# An antibody Fv against a Pseudomonas CdiI immunity protein

Target, a CdiI immunity protein domain-containing protein from Pseudomonas (possibly a single domain of it): MKLPVLSHLLGCYFHQDWPEEYFDSAEALRNMLVDEPREMHVAGVREIDEVLGFNFSEKALEHLLVQEIGCFFAPDSEGLDYAGWLRKIREVLADGLPQC

Starting Fv: VH: EVQLVESGAEVKKPGSSVKVSCKASGGTFSDDAISWVRQAPGQGLEWMGGILFGYDAKNYAQKFQGRVTITADRSTSTVYMELSGLRSEDTAVYYCARLSILVLDYEDDLWGRGTLVTVSS VL: QSVLTQPPSASGTPGQRVTISCSGSSSINEFFPVYWYQQLPGTAPKLLIYRNDERPSGVPDRFSGSKSGTSASLAISGLRSEDEADYYCATLGNEGEFVVFGGGTKLTVL

The site ran from the target's N-terminal Met1 and Lys2, across a loop bearing Phe54 and Phe56, to a helical face carrying Val42, Val45, Arg46 and Glu50. The heavy chain covered the N-terminus and loop, while the light chain lay mainly along the helix.

All structures and outcomes here are predictions, with no measured affinities behind them. Antibody residues carry H: or L:, target residues have no prefix, and numbering is sequential along each chain. Each step mutated the best design so far, called the template, and was compared with it.

## The hydrophobic patch and the N-terminus

The first step, H:L52D, was predicted to bind far worse. H:Leu52, in CDR-H2, had rested against Met1, Phe54 and Phe56, and with aspartate there the complex could not be modelled reliably. The likely cause was the cost of stripping water from a carboxylate among nonpolar side chains.

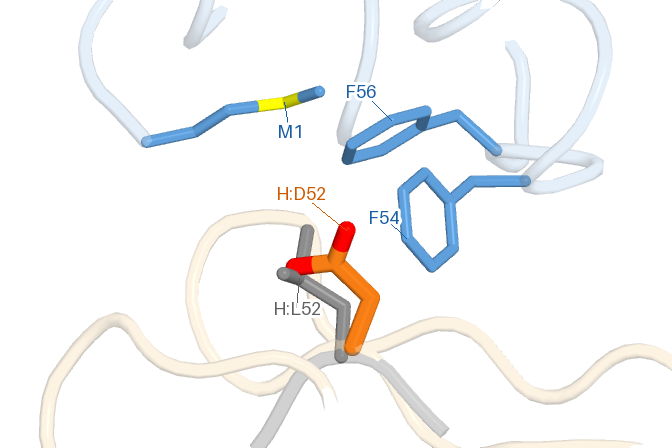
H:L52D laid onto the earlier pose near Met1, Phe54 and Phe56, with the old side chain gray, the new one orange and target residues blue. The close-ups each come from a single predicted structure, whose polar contacts are dashed; the text goes by what most predictions agree on, which may be fewer bonds.

With H:L52V, predicted affinity increased. Valine kept the same hydrophobic partners, while H:Asp31 gained a main-chain hydrogen bond with Met1 and H:Tyr55 reached Ala60. The shorter side chain may have let the loops settle closer, although this also brought H:Asp31 near the similarly charged Glu68. This variant became the template.

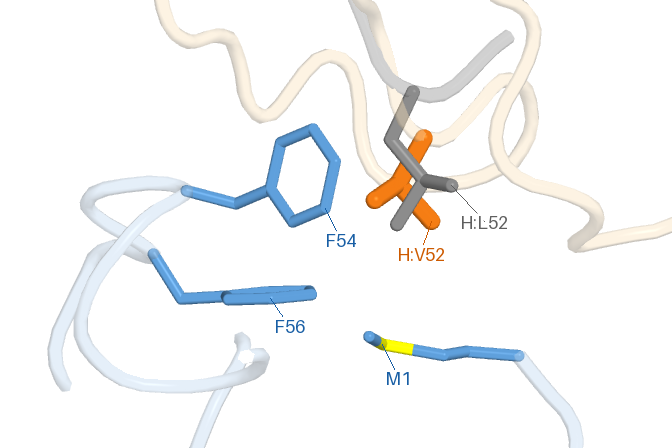
H:L52V beside Met1, Phe54 and Phe56.

H:D31E left predicted binding essentially unchanged. Glutamate at this CDR-H1 position preserved the main-chain bond with Met1 but also remained close to Glu68. The extra methylene apparently altered little that mattered, and aspartate stayed.

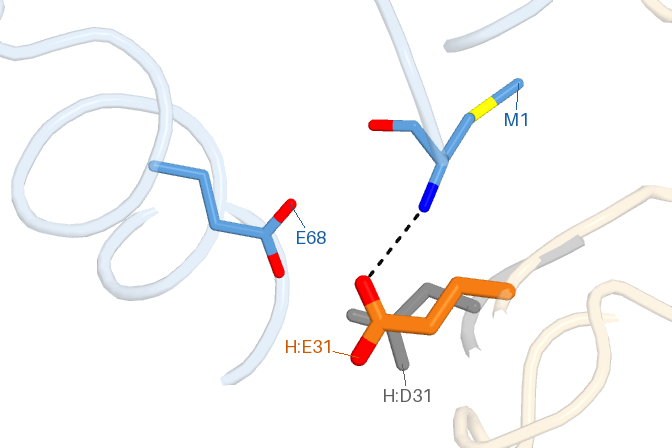
H:D31E with Met1 and Glu68.

## CDR-H3, from Lys2 to Glu50

H:D105Y scored above the template. H:Asp105 had formed a salt bridge with Lys2 in the starting model, but in the current template it had no consistent partner. Tyrosine lay against Lys2 and Pro4, and neighbouring H:Tyr106 gained a hydrogen bond to Lys2.

An aromatic ring suits both a proline ring and the aliphatic stem of a lysine. That packing presumably outweighed the loss of the main-chain bonds from H:Asp31 to Met1 and from H:Ile101 to Arg46. The mutation was carried forward.

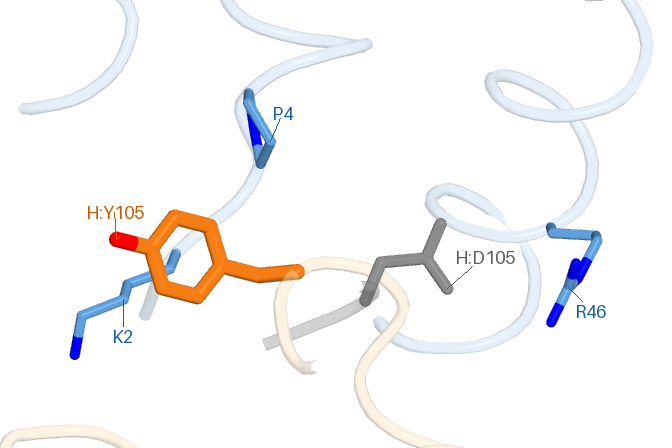
H:D105Y with Lys2, Pro4 and Arg46.

At the same position, H:Y105Q reduced predicted binding. Glutamine still touched Lys2 but no longer Pro4. The H:Tyr106 bond to Lys2 and the H:Tyr55 bond to Glu68 disappeared, though H:Asp31 recovered its main-chain bond with Met1. Since both aspartate and glutamine fell short of tyrosine, the broad ring seemed to be what counted, and it was retained.

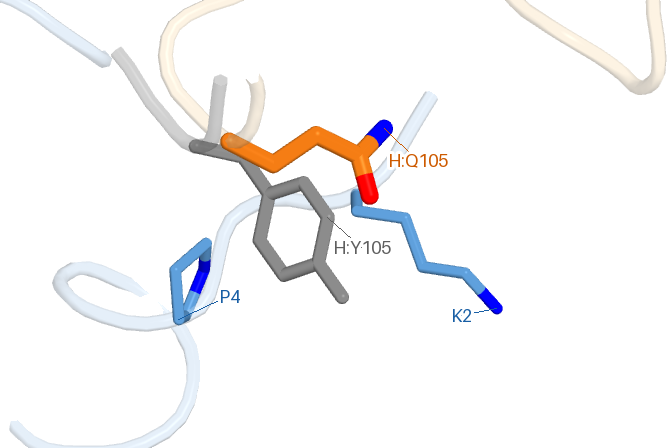
H:Y105Q beside Lys2 and Pro4.

Next, H:L104S was predicted to bind better. Leucine had leaned on Arg46 and Glu47, a charged stretch of helix. Serine gave up Glu47, stayed against Arg46 and hydrogen-bonded to Glu50 through both its hydroxyl and its backbone. L:Tyr35 also came to pack against Arg46. A small donor appeared to match this polar surface better than a hydrocarbon did, and the variant became the template.

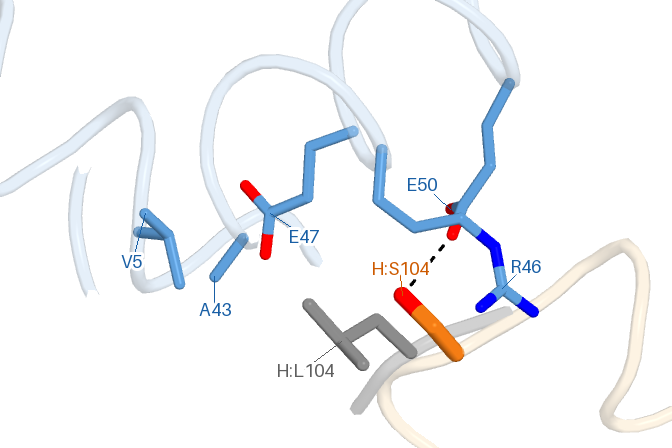
H:L104S with Val5, Ala43, Arg46, Glu47 and Glu50.

Predicted affinity decreased sharply with H:S104P. The contact with Arg46 and the hydrogen bonds to Glu50 were lost, leaving proline only grazing the glutamate. Proline has neither a hydroxyl nor a backbone NH to donate, and its ring may also have constrained the loop. Serine was kept.

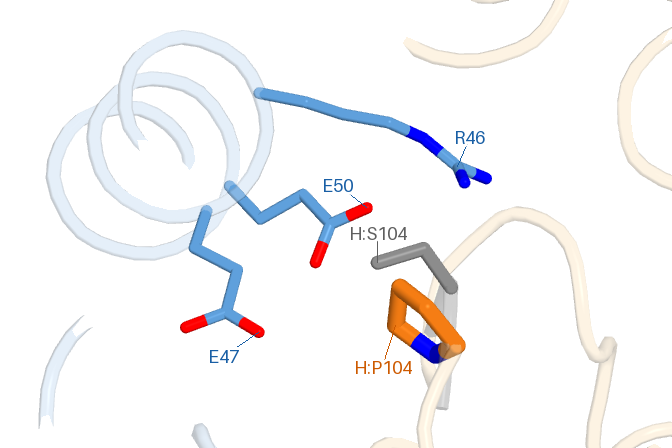
H:S104P with Arg46, Glu47 and Glu50.

## Around Met1 and the Phe54 loop

H:D31G scored about level with the template. Aspartate had touched Met1 and hydrogen-bonded to its backbone, whereas glycine hardly reached it, and H:Tyr55 lost contact with Leu64. Removing the charge near Glu68 may have offset these losses, or the side chain may simply have contributed little. The template stood.

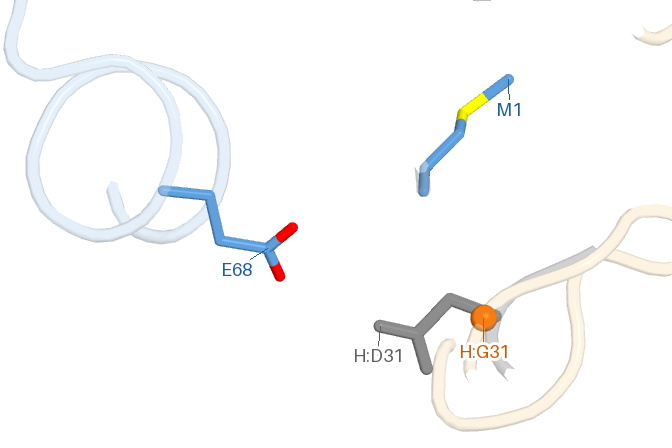
H:D31G with Met1 and Glu68.

H:G50R was expected to hurt badly. H:Gly50, at the base of CDR-H2, had only brushed Phe54. Arginine packed against that ring, but the binding pose shifted. H:Asp32 lost the salt bridge it had been making with Lys2, H:Tyr106 came away from the same lysine, and H:Asn59 stopped packing on Gly53. There was probably no room for so long a side chain, and glycine remained.

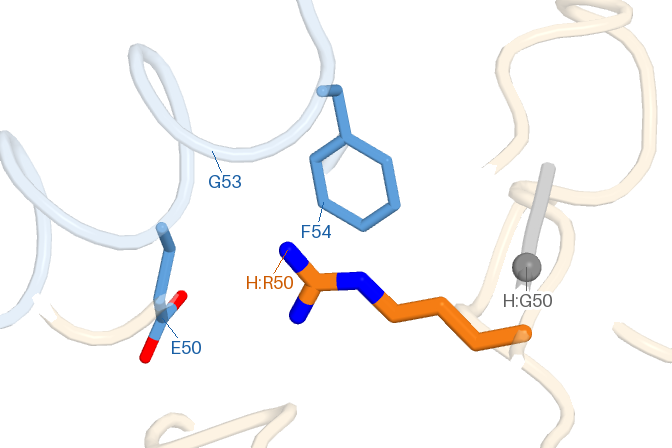
H:G50R with Glu50, Gly53 and Phe54.

L:F98W, in CDR-L3, scored far below the template. Phenylalanine had lain against Gly53 and Phe54. Tryptophan held on to Phe54 and added a hydrogen bond to the Gly53 backbone, but H:Asn59 lost its own bond to that backbone. The H:Asp32 salt bridge to Lys2 and the H:Tyr55 bond to Glu68 also broke. The larger indole seemed to buy a local interaction at the expense of the heavy chain's fit, and it was not adopted.

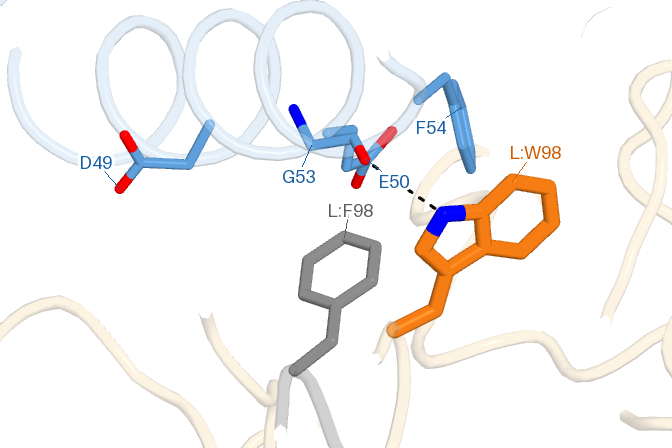
L:F98W with Asp49, Glu50, Gly53 and Phe54.

The combination H:D32F/H:Y55K/H:N59S/H:S100T was predicted to bind much worse, and it yielded no trustworthy model of the complex. In the template, H:Asp32 paired with Lys2, and H:Tyr55 covered Phe56, Ala60 and Leu64 while hydrogen-bonding to His63 and Glu68. H:Asn59 held the Gly53 backbone and touched Phe54, and H:Ser100 just reached Arg46.

Several interactions were thus put at risk together, so the result could not be assigned to any one mutation. None was carried forward.

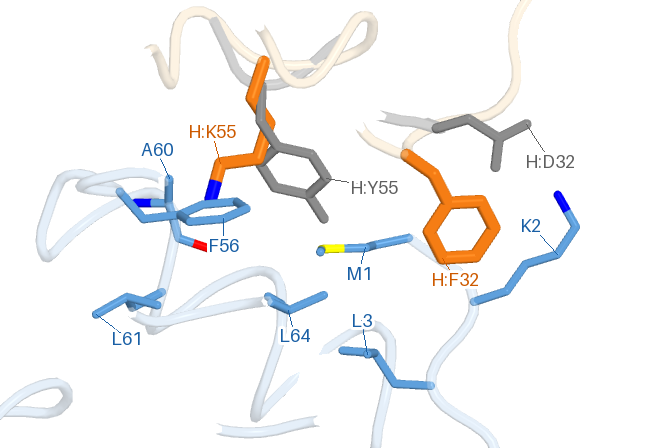
H:Y55K and H:D32F laid onto the earlier pose, with Met1, Lys2, Leu3, Phe56, Ala60, Leu61 and Leu64.

## Aromatic residues on the helices

Predicted binding was reduced by L:F31H. The CDR-L1 phenylalanine had sat on a nonpolar patch formed by Val42, Val45 and Ala94, while histidine made no lasting contact. Adjacent L:Glu30 lost both its salt bridge to Arg38 and its contact with Val42, and L:Tyr35 no longer packed on Arg46. The smaller, more polar ring was probably too weak an anchor for this loop, so phenylalanine stayed.

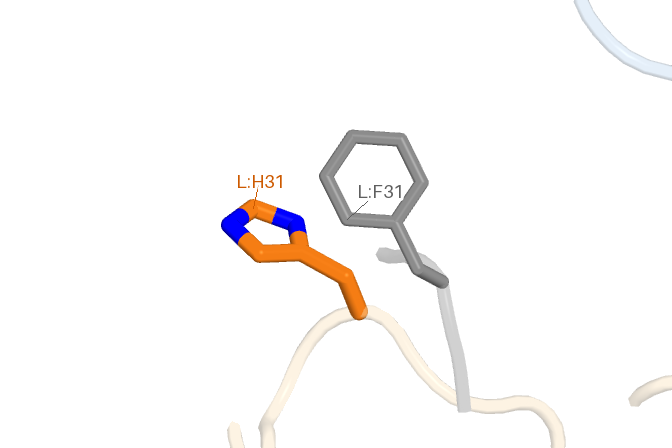
L:F31H with the old binder laid onto the new pose, where no target residue is close enough to be drawn.

H:Y55N caused a large decrease in predicted affinity. Tyrosine had combined packing on Phe56, Ala60 and Leu64 with hydrogen bonds to His63 and Glu68, and the asparagine variant had no dependable pose. Asparagine can form hydrogen bonds but lacks the ring's surface and reach. This single change suggested that losing H:Tyr55 could have been enough to explain the earlier combination's result, without clearing the other mutations in it. The template was unchanged.

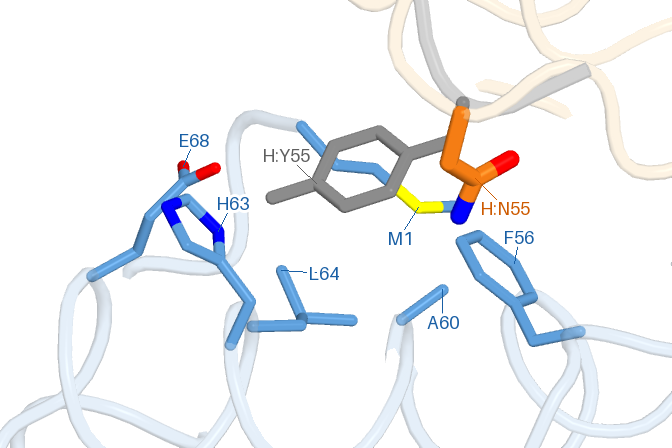
H:Y55N laid onto the earlier pose, with Met1, Phe56, Ala60, His63, Leu64 and Glu68.

## The margins of the interface

H:A33V/H:V103S/L:F32H/L:E97S improved predicted binding and became the template. H:Val33 packed on Phe54 as alanine had, and H:Ser103 only skimmed Glu50, like the valine before it. L:His32 lost the phenylalanine's faint contacts with Asp49 and Arg90, and neither residue at L:97 engaged the target consistently. Elsewhere, H:Asp31 regained its main-chain bond with Met1, and H:Asn59 stopped packing on Gly53.

These contacts did not clearly explain the gain. Fuller packing on Phe54, or less negative charge facing an acidic target, was plausible, but no mutation was tested alone.

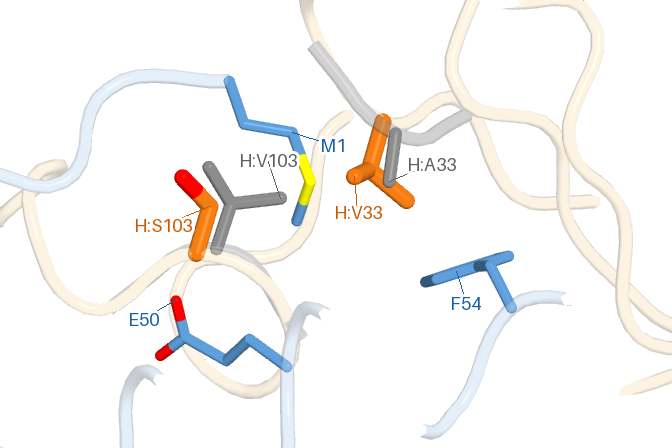
H:A33V and H:V103S with Met1, Glu50 and Phe54.

L:L92V made no clear difference to predicted affinity. The CDR-L3 leucine had been at the edge of contact with Arg46, and valine had no regular partner. The arginine lost its interactions with H:Ile101 and L:Tyr35 but gained a hydrogen bond to the L:Glu30 backbone, which may have compensated. Leucine was retained.

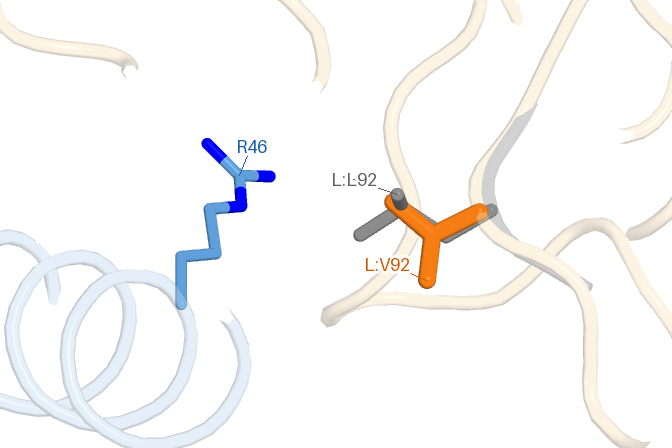
L:L92V near Arg46.

With H:D31V, predicted binding was again about the same. Valine kept the packing and main-chain bond with Met1, giving up the side-chain hydrogen bond along with the charge near Glu68. L:Phe98 also picked up Glu50. As with glutamate and glycine, side-chain identity here seemed to matter little, and the template was kept.

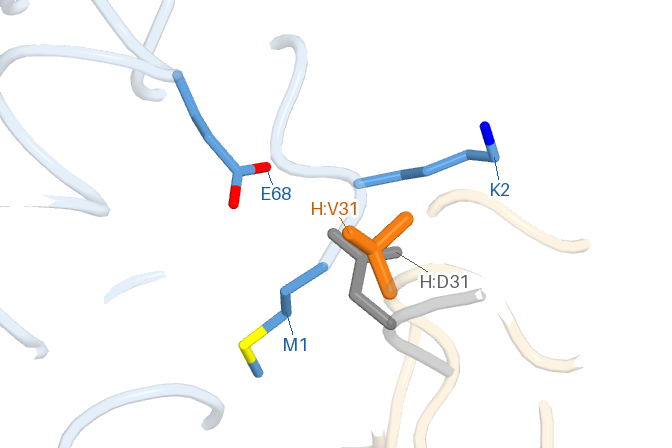
H:D31V with Met1, Lys2 and Glu68.

## What the target wants from a binder

The best design carried H:A33V/H:L52V/H:V103S/H:L104S/H:D105Y/L:F32H/L:E97S. It was predicted to bind far better than the starting Fv, and its interface was modelled with confidence.

Final sequence: VH: EVQLVESGAEVKKPGSSVKVSCKASGGTFSDDVISWVRQAPGQGLEWMGGIVFGYDAKNYAQKFQGRVTITADRSTSTVYMELSGLRSEDTAVYYCARLSILSSYYEDDLWGRGTLVTVSS VL: QSVLTQPPSASGTPGQRVTISCSGSSSINEFHPVYWYQQLPGTAPKLLIYRNDERPSGVPDRFSGSKSGTSASLAISGLRSEDEADYYCATLGNEGSFVVFGGGTKLTVL

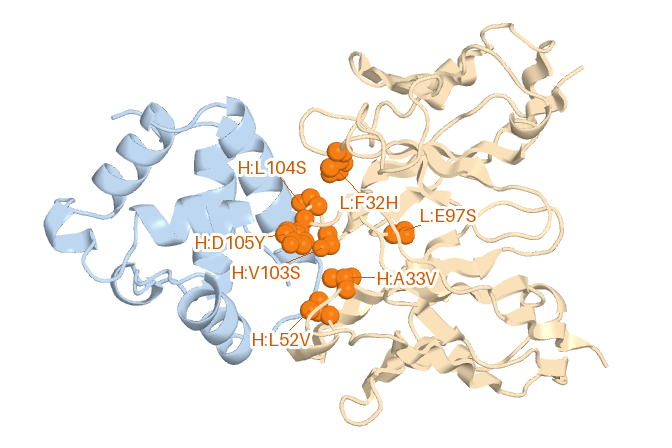
The final complex, with the target pale blue, the binder pale orange and side chains that differ from the start as orange spheres.

On the nonpolar surfaces, the predictions favored a compact hydrophobic residue at H:52 against Met1, Phe54 and Phe56, with tyrosine at H:55 extending to His63 and Glu68. They preferred tyrosine at H:105 over Lys2 and Pro4, phenylalanine at L:31 on Val42, Val45 and Ala94, and phenylalanine at L:98 beside Phe54. The charged surface at Arg46 and Glu50 was best served by a small hydrogen-bond donor at H:104. H:31 tolerated every substitution tried, and L:92 accepted valine.

The predictions argued against a negative charge at H:52, proline at H:104, and smaller polar replacements for the rings at H:55, H:105 and L:31. They also disfavored added bulk at H:50 and L:98, where a new local contact came with losses elsewhere in the interface.